Tuning an antibody Fv against an ArsR family transcriptional regulator from Nocardioidaceae

Target sequence: MHDPEHQRAADFFRTLGHPTRMRILELLAVRDHAVHEMLEALDAEPSNLSHQLAVLRRAGLVASRRQDGEVVYSATVPEASKLVAAARAIVGDLSGRGRA

Starting Fv: VH: EVQLQESGPSLVKPSQTLSLTCSVTGDSITIGKWSWIRKFPGNKLEYMGYINQDGKTSYHPSLKSRISITRDTSKNQYYLQLNSVTTEDTATYYCASSVLYVWGAGTTVTVSS VL: DIVLTQSPATLSVTPGDSVSLSCRASQSVSDWLHWYQQKSHESPRLLIKYATTRLSGIPSRFSGSGSGTDFTLSINSVETEDFGMYFCQQLNSKPYTFGGGTKLEIK

Backbone model:
Amino acid sequence: MHDPEHQRAADFFRTLGHPTRMRILELLAVRDHAVHEMLEALDAEPSNLSHQLAVLRRAGLVASRRQDGEVVYSATVPEASKLVAAARAIVGDLSGRGRA
Amino acid sequence: EVQLQESGPSLVKPSQTLSLTCSVTGDSITIGKWSWIRKFPGNKLEYMGYINQDGKTSYHPSLKSRISITRDTSKNQYYLQLNSVTTEDTATYYCASSVLYVWGAGTTVTVSS
Amino acid sequence: DIVLTQSPATLSVTPGDSVSLSCRASQSVSDWLHWYQQKSHESPRLLIKYATTRLSGIPSRFSGSGSGTDFTLSINSVETEDFGMYFCQQLNSKPYTFGGGTKLEIK
Repeated sequence: MHDPEHQRAADFFRTLGHPTRMRILELLAVRDHAVHEMLEALDAEPSNLSHQLAVLRRAGLVASRRQDGEVVYSATVPEASKLVAAARAIVGDLSGRGRA
Repeated sequence: EVQLQESGPSLVKPSQTLSLTCSVTGDSITIGKWSWIRKFPGNKLEYMGYINQDGKTSYHPSLKSRISITRDTSKNQYYLQLNSVTTEDTATYYCASSVLYVWGAGTTVTVSS
Repeated sequence: DIVLTQSPATLSVTPGDSVSLSCRASQSVSDWLHWYQQKSHESPRLLIKYATTRLSGIPSRFSGSGSGTDFTLSINSVETEDFGMYFCQQLNSKPYTFGGGTKLEIK
């Protein structure tokens, strides 16, 4: 009873299931970023950022190009950031209910 | 189109708390870093600090004991609070987006008796 | 704190002149340096990010060069709208710091 469509969706959610990868997708939905810009925006450690970008690139969610001697990243599916925003809203609602 | 607008009092007395609001339209303050920068008389700029996407802050060491940057994501606003002000805190205060490289128009605050 | 020293403090030129503005850092900032323009009664506008990268919409007469401790903003054939203040900013080390500025004014 294999369901390949649900399996592909589950794999996609696993790709989104990392704080740094979510933040990358949010930044790139606003505009393209060079590696410098992502390092500064995220206060990221360079090897960790490189690893997370590689995961997103292998999943097809970001693309890179060389521009003026720099590596610049873009979102291939900008709508992925809407899923991140929804998750943040849901988590925020759940945390707020803990008081009532 | 992203716009940032500072608001708050133009005059604050010494020893009081300076409170400013940055109202942001056109993008979410939960993405990237959102900064406060001030320009003193004589054109000297000082980077005061920021609040990042996780709500974590970073402050200039000289201000650390009296500065607070907070946000209200439901209003898409972030705030500067500077305690125990002196006349040396007289400046034009700007809010700024690190992601879009956009600054607000600035608001001039005078600290005077 | 990293000190950025901008020179000259004031630069008086005629439209059409080509000029260079200097920013020197007290220690290496690699290429983590931005250049801003601020005209009278306006907020700062970012011209060049990371020493050499011109932002979209900035005229090609603006260019940045340098790395480490010695940086230059060049304006080829100054136009009347270019007069104002120019600041450099380093983002290599916290606290982030600005230079004292160069005023570009009409001769």

The site combines a helical stretch (R23, E26, L27, V30), a loop with R31 and H33, a second helical stretch (H36, E37, L39, E40, A41), loop residue D43 and strand residue E70. Antibody residues are labelled VH or VL and numbered sequentially along each chain; unlabelled residues belong to the target. All structures and binding effects here come from prediction rather than laboratory tests. Each variant is compared with the template, meaning the best design so far.

The first variant is VH G32Y + VH L100D. In CDR-H1, VH G32 only grazes L27, while VH L100 in CDR-H3 rests on V30. The double substitution is predicted to enhance affinity, and it becomes the template. The tyrosine packs against L27, H33 and A41 and hydrogen-bonds to H33. The aspartate forms a salt bridge with R31, though it also sits near the like-charged E37. Filling empty space and pairing a charge could both help.

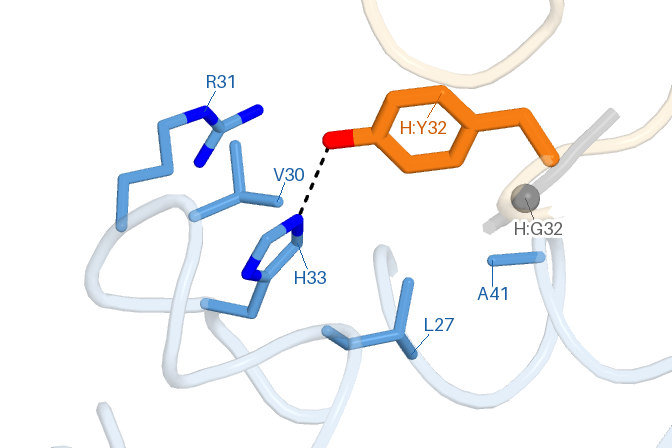
VH G32Y near L27, V30, R31, H33 and A41, with the old side chain gray, the new one orange and target residues blue. These views use one predicted model apiece and draw its polar contacts as dashes; the text goes by what most predictions agree on, which may be fewer bonds.

Next is VH Q53H + VL Y96Q. VH Q53 in CDR-H2 lies against R23 and L42, and VL Y96 in CDR-L3 has no consistent target contact. The predicted effect on binding is strongly negative. No reliable pose emerges, so there are no new contacts to explain the loss or assign it to either mutation.

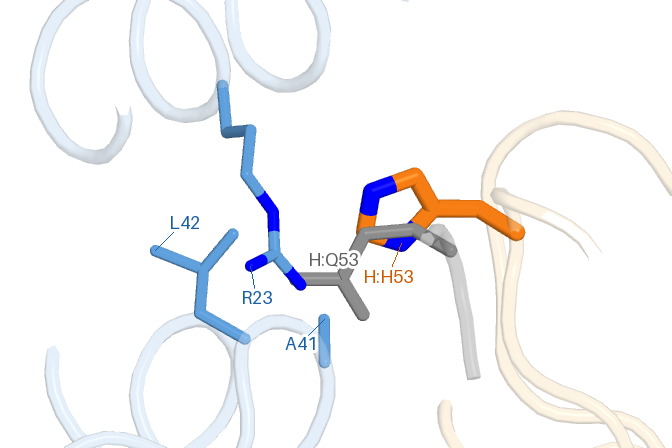
VH Q53H beside R23, A41 and L42.

VH Y50K + VL T53S alters both second CDRs. VH Y50 packs against and hydrogen-bonds to D43, and VL T53 hydrogen-bonds to E70. When introduced into the template, the pair severely impairs predicted binding. The model cannot place this Fv with confidence. Lysine might seem a natural partner for D43, but it may be a poor stand-in for a ring, and the serine could also contribute.

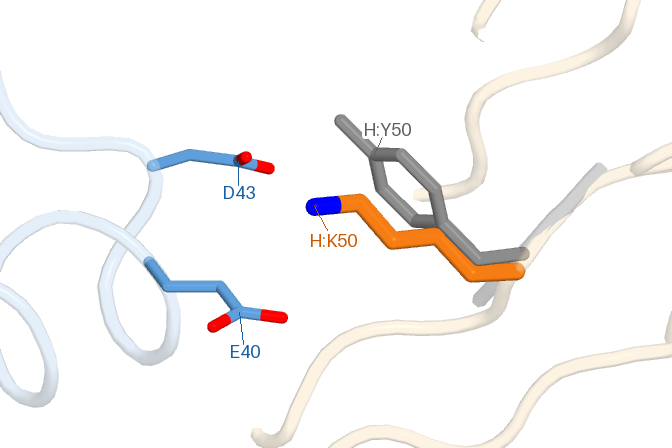
VH Y50K near E40 and D43, with the variant laid onto the earlier design's pose.

In VH T30E + VL Y50K, the CDR-H1 threonine just brushes R88, while the CDR-L2 tyrosine covers H36 and E37 and hydrogen-bonds to E40. Relative to the template, modelled binding deteriorates sharply. The pose is again uncertain. Losing such a well-connected tyrosine is a plausible cause, though it is not tested alone.

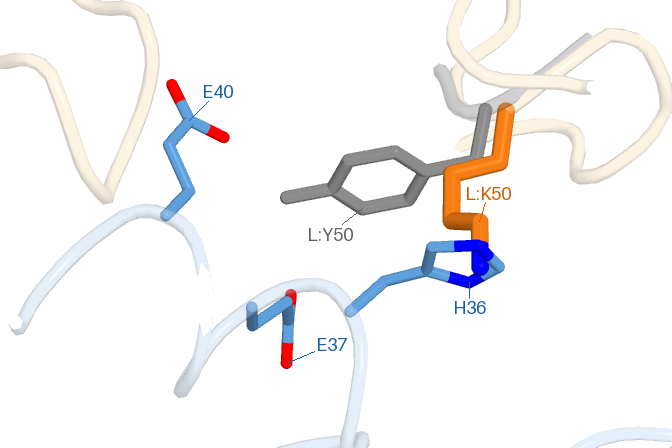
VL Y50K near H36, E37 and E40, with the variant overlaid on the earlier design's pose.

VH W34Y + VL L91I changes a CDR-H1 tryptophan with no regular target contact and a CDR-L3 leucine that scarcely reaches E40. The prediction: a better binder, which becomes the template. The isoleucine packs against E40, as VH Y101 now does, while VH Y34 stays off the target. VH K33 loses some packing and VH Y50 its bond to D43. A snugger fit around E40 may outweigh those losses, but an indirect effect of VH W34Y is also possible.

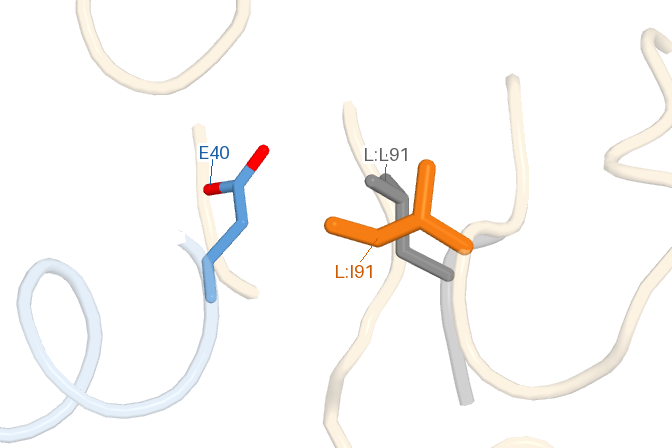
VL L91I beside E40.

VH Y101F removes the hydroxyl from a CDR-H3 tyrosine that both packs against and hydrogen-bonds to E40. Going by the model, it greatly weakens binding. The ring still meets E40, but the hydrogen bond is gone, and new contacts to D43 do not compensate. The likely lesson is that this carboxylate needs a polar partner here.

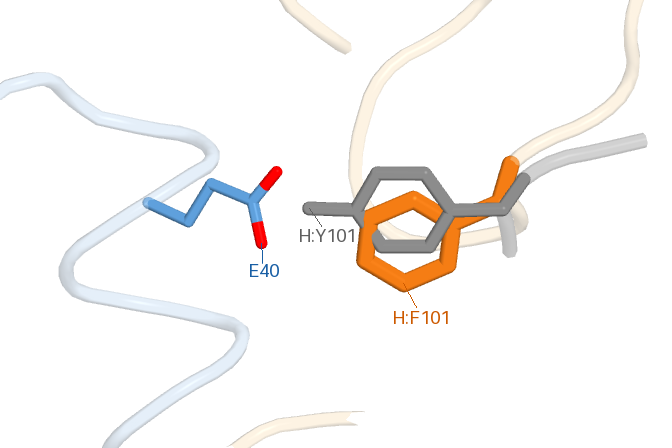
VH Y101F beside E40.

VL D31E lengthens a CDR-L1 aspartate that touches and hydrogen-bonds to H36. The substitution is predicted to reduce affinity drastically. There is no dependable pose to inspect. Since the charge is unchanged, I suspect the extra methylene spoils the geometry against H36.

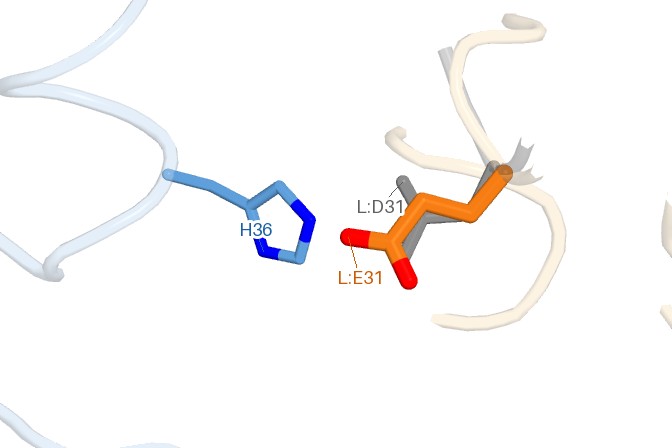
VL D31E near H36, with the variant laid onto the earlier design's pose.

VH D27S + VH D100S replaces two aspartates. The first, in CDR-H1, grazes V30, and the second pairs with R31 while lying near E37. The computed effect on binding is negative. Neither serine keeps a stable target contact. The R31 salt bridge may be worth more than the repulsion from E37 costs, although VH D27S could share the blame.

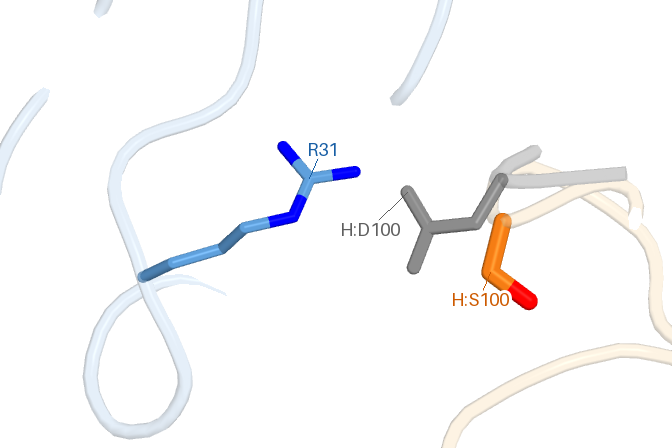
VH D100S near R31.

Then comes VH D54Y + VH V99N. VH D54 in CDR-H2 forms a salt bridge with R23. VH V99 in CDR-H3 nestles against E37, E40 and A41, with a backbone hydrogen bond to E40. In this binder, the pair badly impairs predicted binding. The tyrosine only packs against R23, and the asparagine hydrogen-bonds to R31 instead of making the valine's contacts. Either the lost charge pair or the lost packing could be responsible.

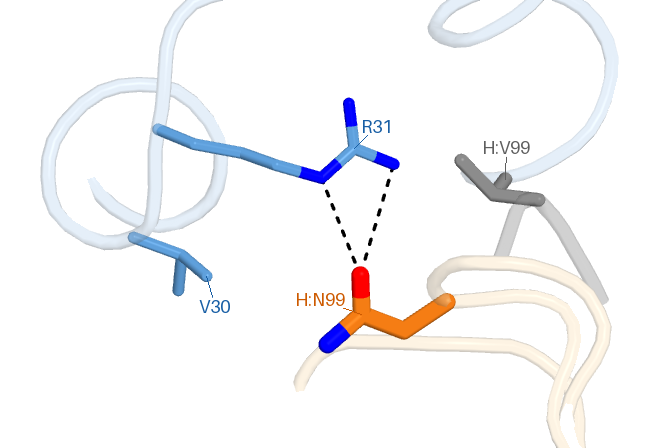
VH V99N near V30 and R31, with the old binder laid onto the new pose.

VL T53V swaps a hydroxyl for a methyl where the threonine touches and hydrogen-bonds to E70. Compared with the template, predicted binding is about unchanged, so the threonine stays. Valine keeps the packing without the hydrogen bond, which suggests that this bond adds little.

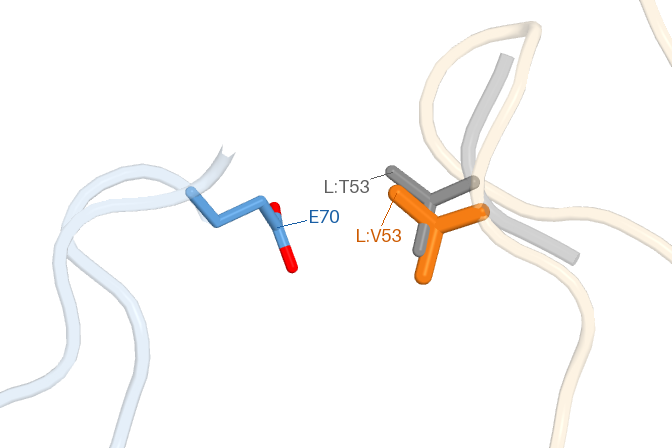
VL T53V beside E70.

VH Q53W + VH V99H enlarges a glutamine that now only skims R23, A41 and L42, along with the valine seated against E37, E40 and A41. The modelled result: a much worse binder. Tryptophan packs against R23 and L42 and bonds to the L42 backbone, but histidine makes only glancing contact with V30 and R31. Both replacements of VH V99 lose its contacts, hinting that a compact nonpolar residue fits best, though neither is isolated.

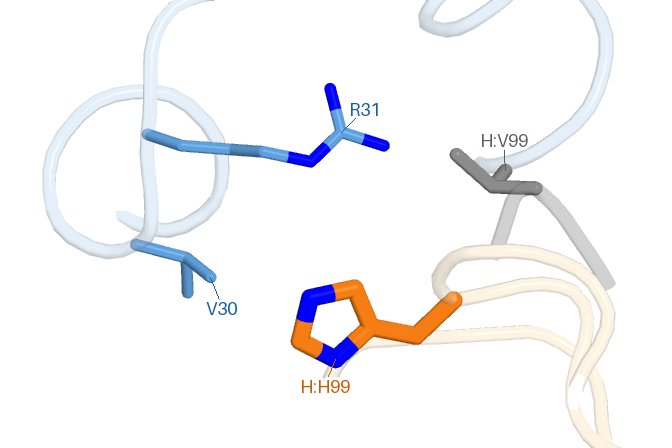
VH V99H near V30 and R31, with the old binder overlaid on the new pose.

VH Y101K puts lysine in place of the tyrosine that packs against and hydrogen-bonds to E40. My reading of the prediction is that binding stays about the same, and the template keeps tyrosine. Lysine forms a salt bridge with E40. Taken with the phenylalanine result, this suggests that a polar interaction matters more here than the ring.

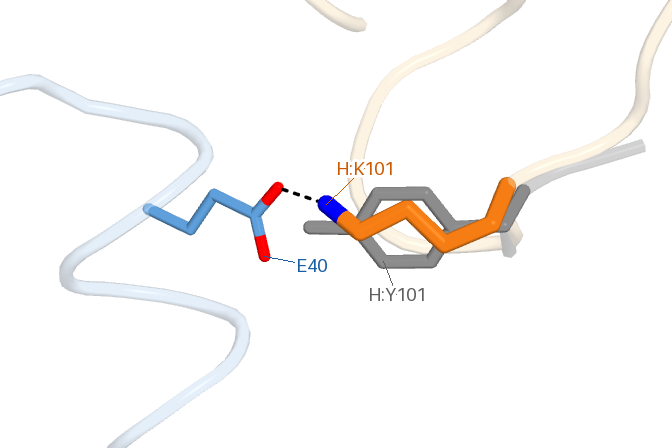
VH Y101K beside E40.

VH Q53H alone changes the glutamine that lightly touches R23, A41 and L42. This substitution is predicted to enhance affinity and joins the template. Histidine packs against R23, the VH I31 backbone gains a hydrogen bond to R23, and VH N52 gains one to D43. A small ring against the arginine may settle the neighbouring loops. This makes VL Y96Q the likelier culprit in the earlier pairing, although the template has changed since.

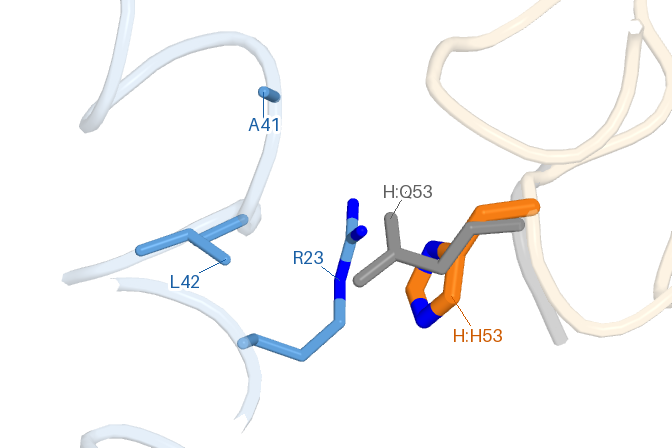
VH Q53H next to R23, A41 and L42.

In VH K33W + VH H53D, the CDR-H1 lysine bonds to the E40 backbone and forms a salt bridge with D43, while the histidine rests on R23. The effect on computed binding is heavily negative. No convincing pose is found. Tryptophan cannot reproduce the lysine's charge pairing, which is a plausible cause, but the histidine's ring is lost too.

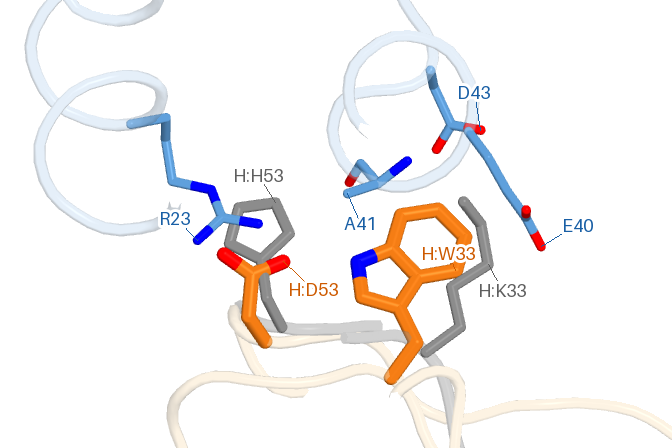
VH K33W + VH H53D near R23, E40, A41 and D43, with the variant laid onto the earlier design's pose.

VH D27A + VL W32I changes the aspartate grazing V30 and a CDR-L1 tryptophan lying across H36 and L39. Introduced together, they impair predicted binding. Neither new residue holds a target contact, and VL D31 also loses H36. The broad ring may support its neighbour as well as covering the helix, though VH D27 is replaced in both variants that test it alongside another mutation and could matter itself.

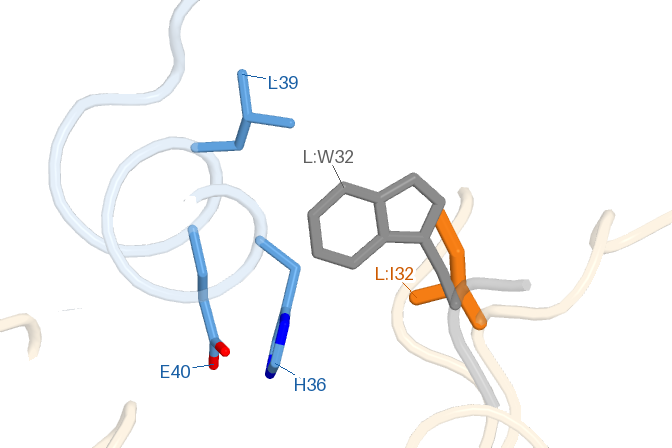
VL W32I near H36, L39 and E40.

VH H53W + VL W32Y changes the histidine on R23 and the tryptophan on H36 and L39. Relative to the template, binding is expected to deteriorate greatly. The new tryptophan still meets R23, but the tyrosine reaches only H36. The hydrogen bonds from VH N52 to D43 and from the VH V99 backbone to E40 disappear. Too much bulk at one position, too little at the other, or both could explain it.

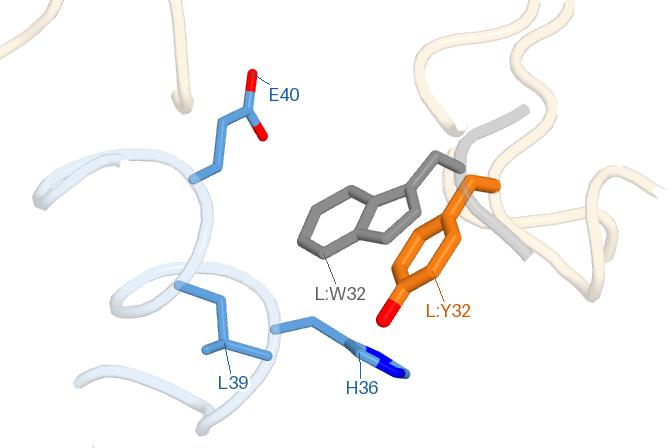
VL W32Y near H36, L39 and E40.

The best design overall carries VH G32Y + VH W34Y + VH Q53H + VH L100D + VL L91I. It is predicted to bind far better than the start, with a confidently modelled interface.

Final Fv: VH: EVQLQESGPSLVKPSQTLSLTCSVTGDSITIYKYSWIRKFPGNKLEYMGYINHDGKTSYHPSLKSRISITRDTSKNQYYLQLNSVTTEDTATYYCASSVDYVWGAGTTVTVSS VL: DIVLTQSPATLSVTPGDSVSLSCRASQSVSDWLHWYQQKSHESPRLLIKYATTRLSGIPSRFSGSGSGTDFTLSINSVETEDFGMYFCQQINSKPYTFGGGTKLEIK

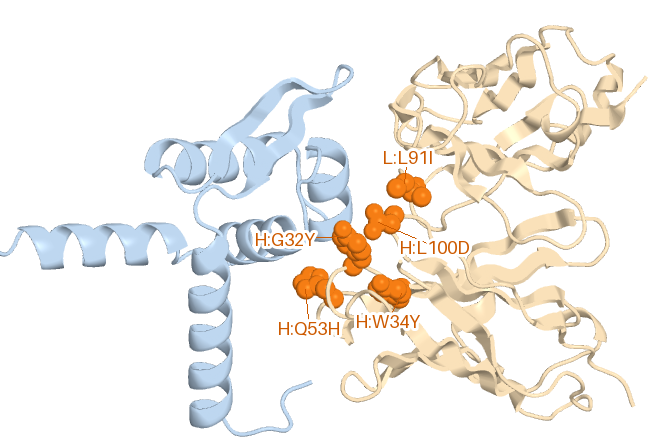
The final complex, with the target pale blue, the binder pale orange and side chains that differ from the start as orange spheres.

The predictions favor a binder that surrounds E40 with both packing and polar partners: VH V99 and VL I91 against it, VL Y50 hydrogen-bonding to it, tyrosine or lysine at VH 101, and VH K33 linking its backbone to D43. Around H36 and L39 they favor a short aspartate at VL 31 and a broad tryptophan at VL 32. The best design also has tyrosine at VH 32 for L27, H33 and A41, aspartate at VH 100 for R31, and histidine at VH 53 for R23. The E70 contact accepts threonine or valine at VL 53.

The clearest things to avoid are phenylalanine at VH 101 and glutamate at VL 31. With less certainty, since these come from paired mutations, the predictions also disfavor polar replacements for VH V99, tryptophan at VH 33 or VH 53, a smaller residue at VL 32, and lysine for either Y50, however inviting the target's acidic surface looks.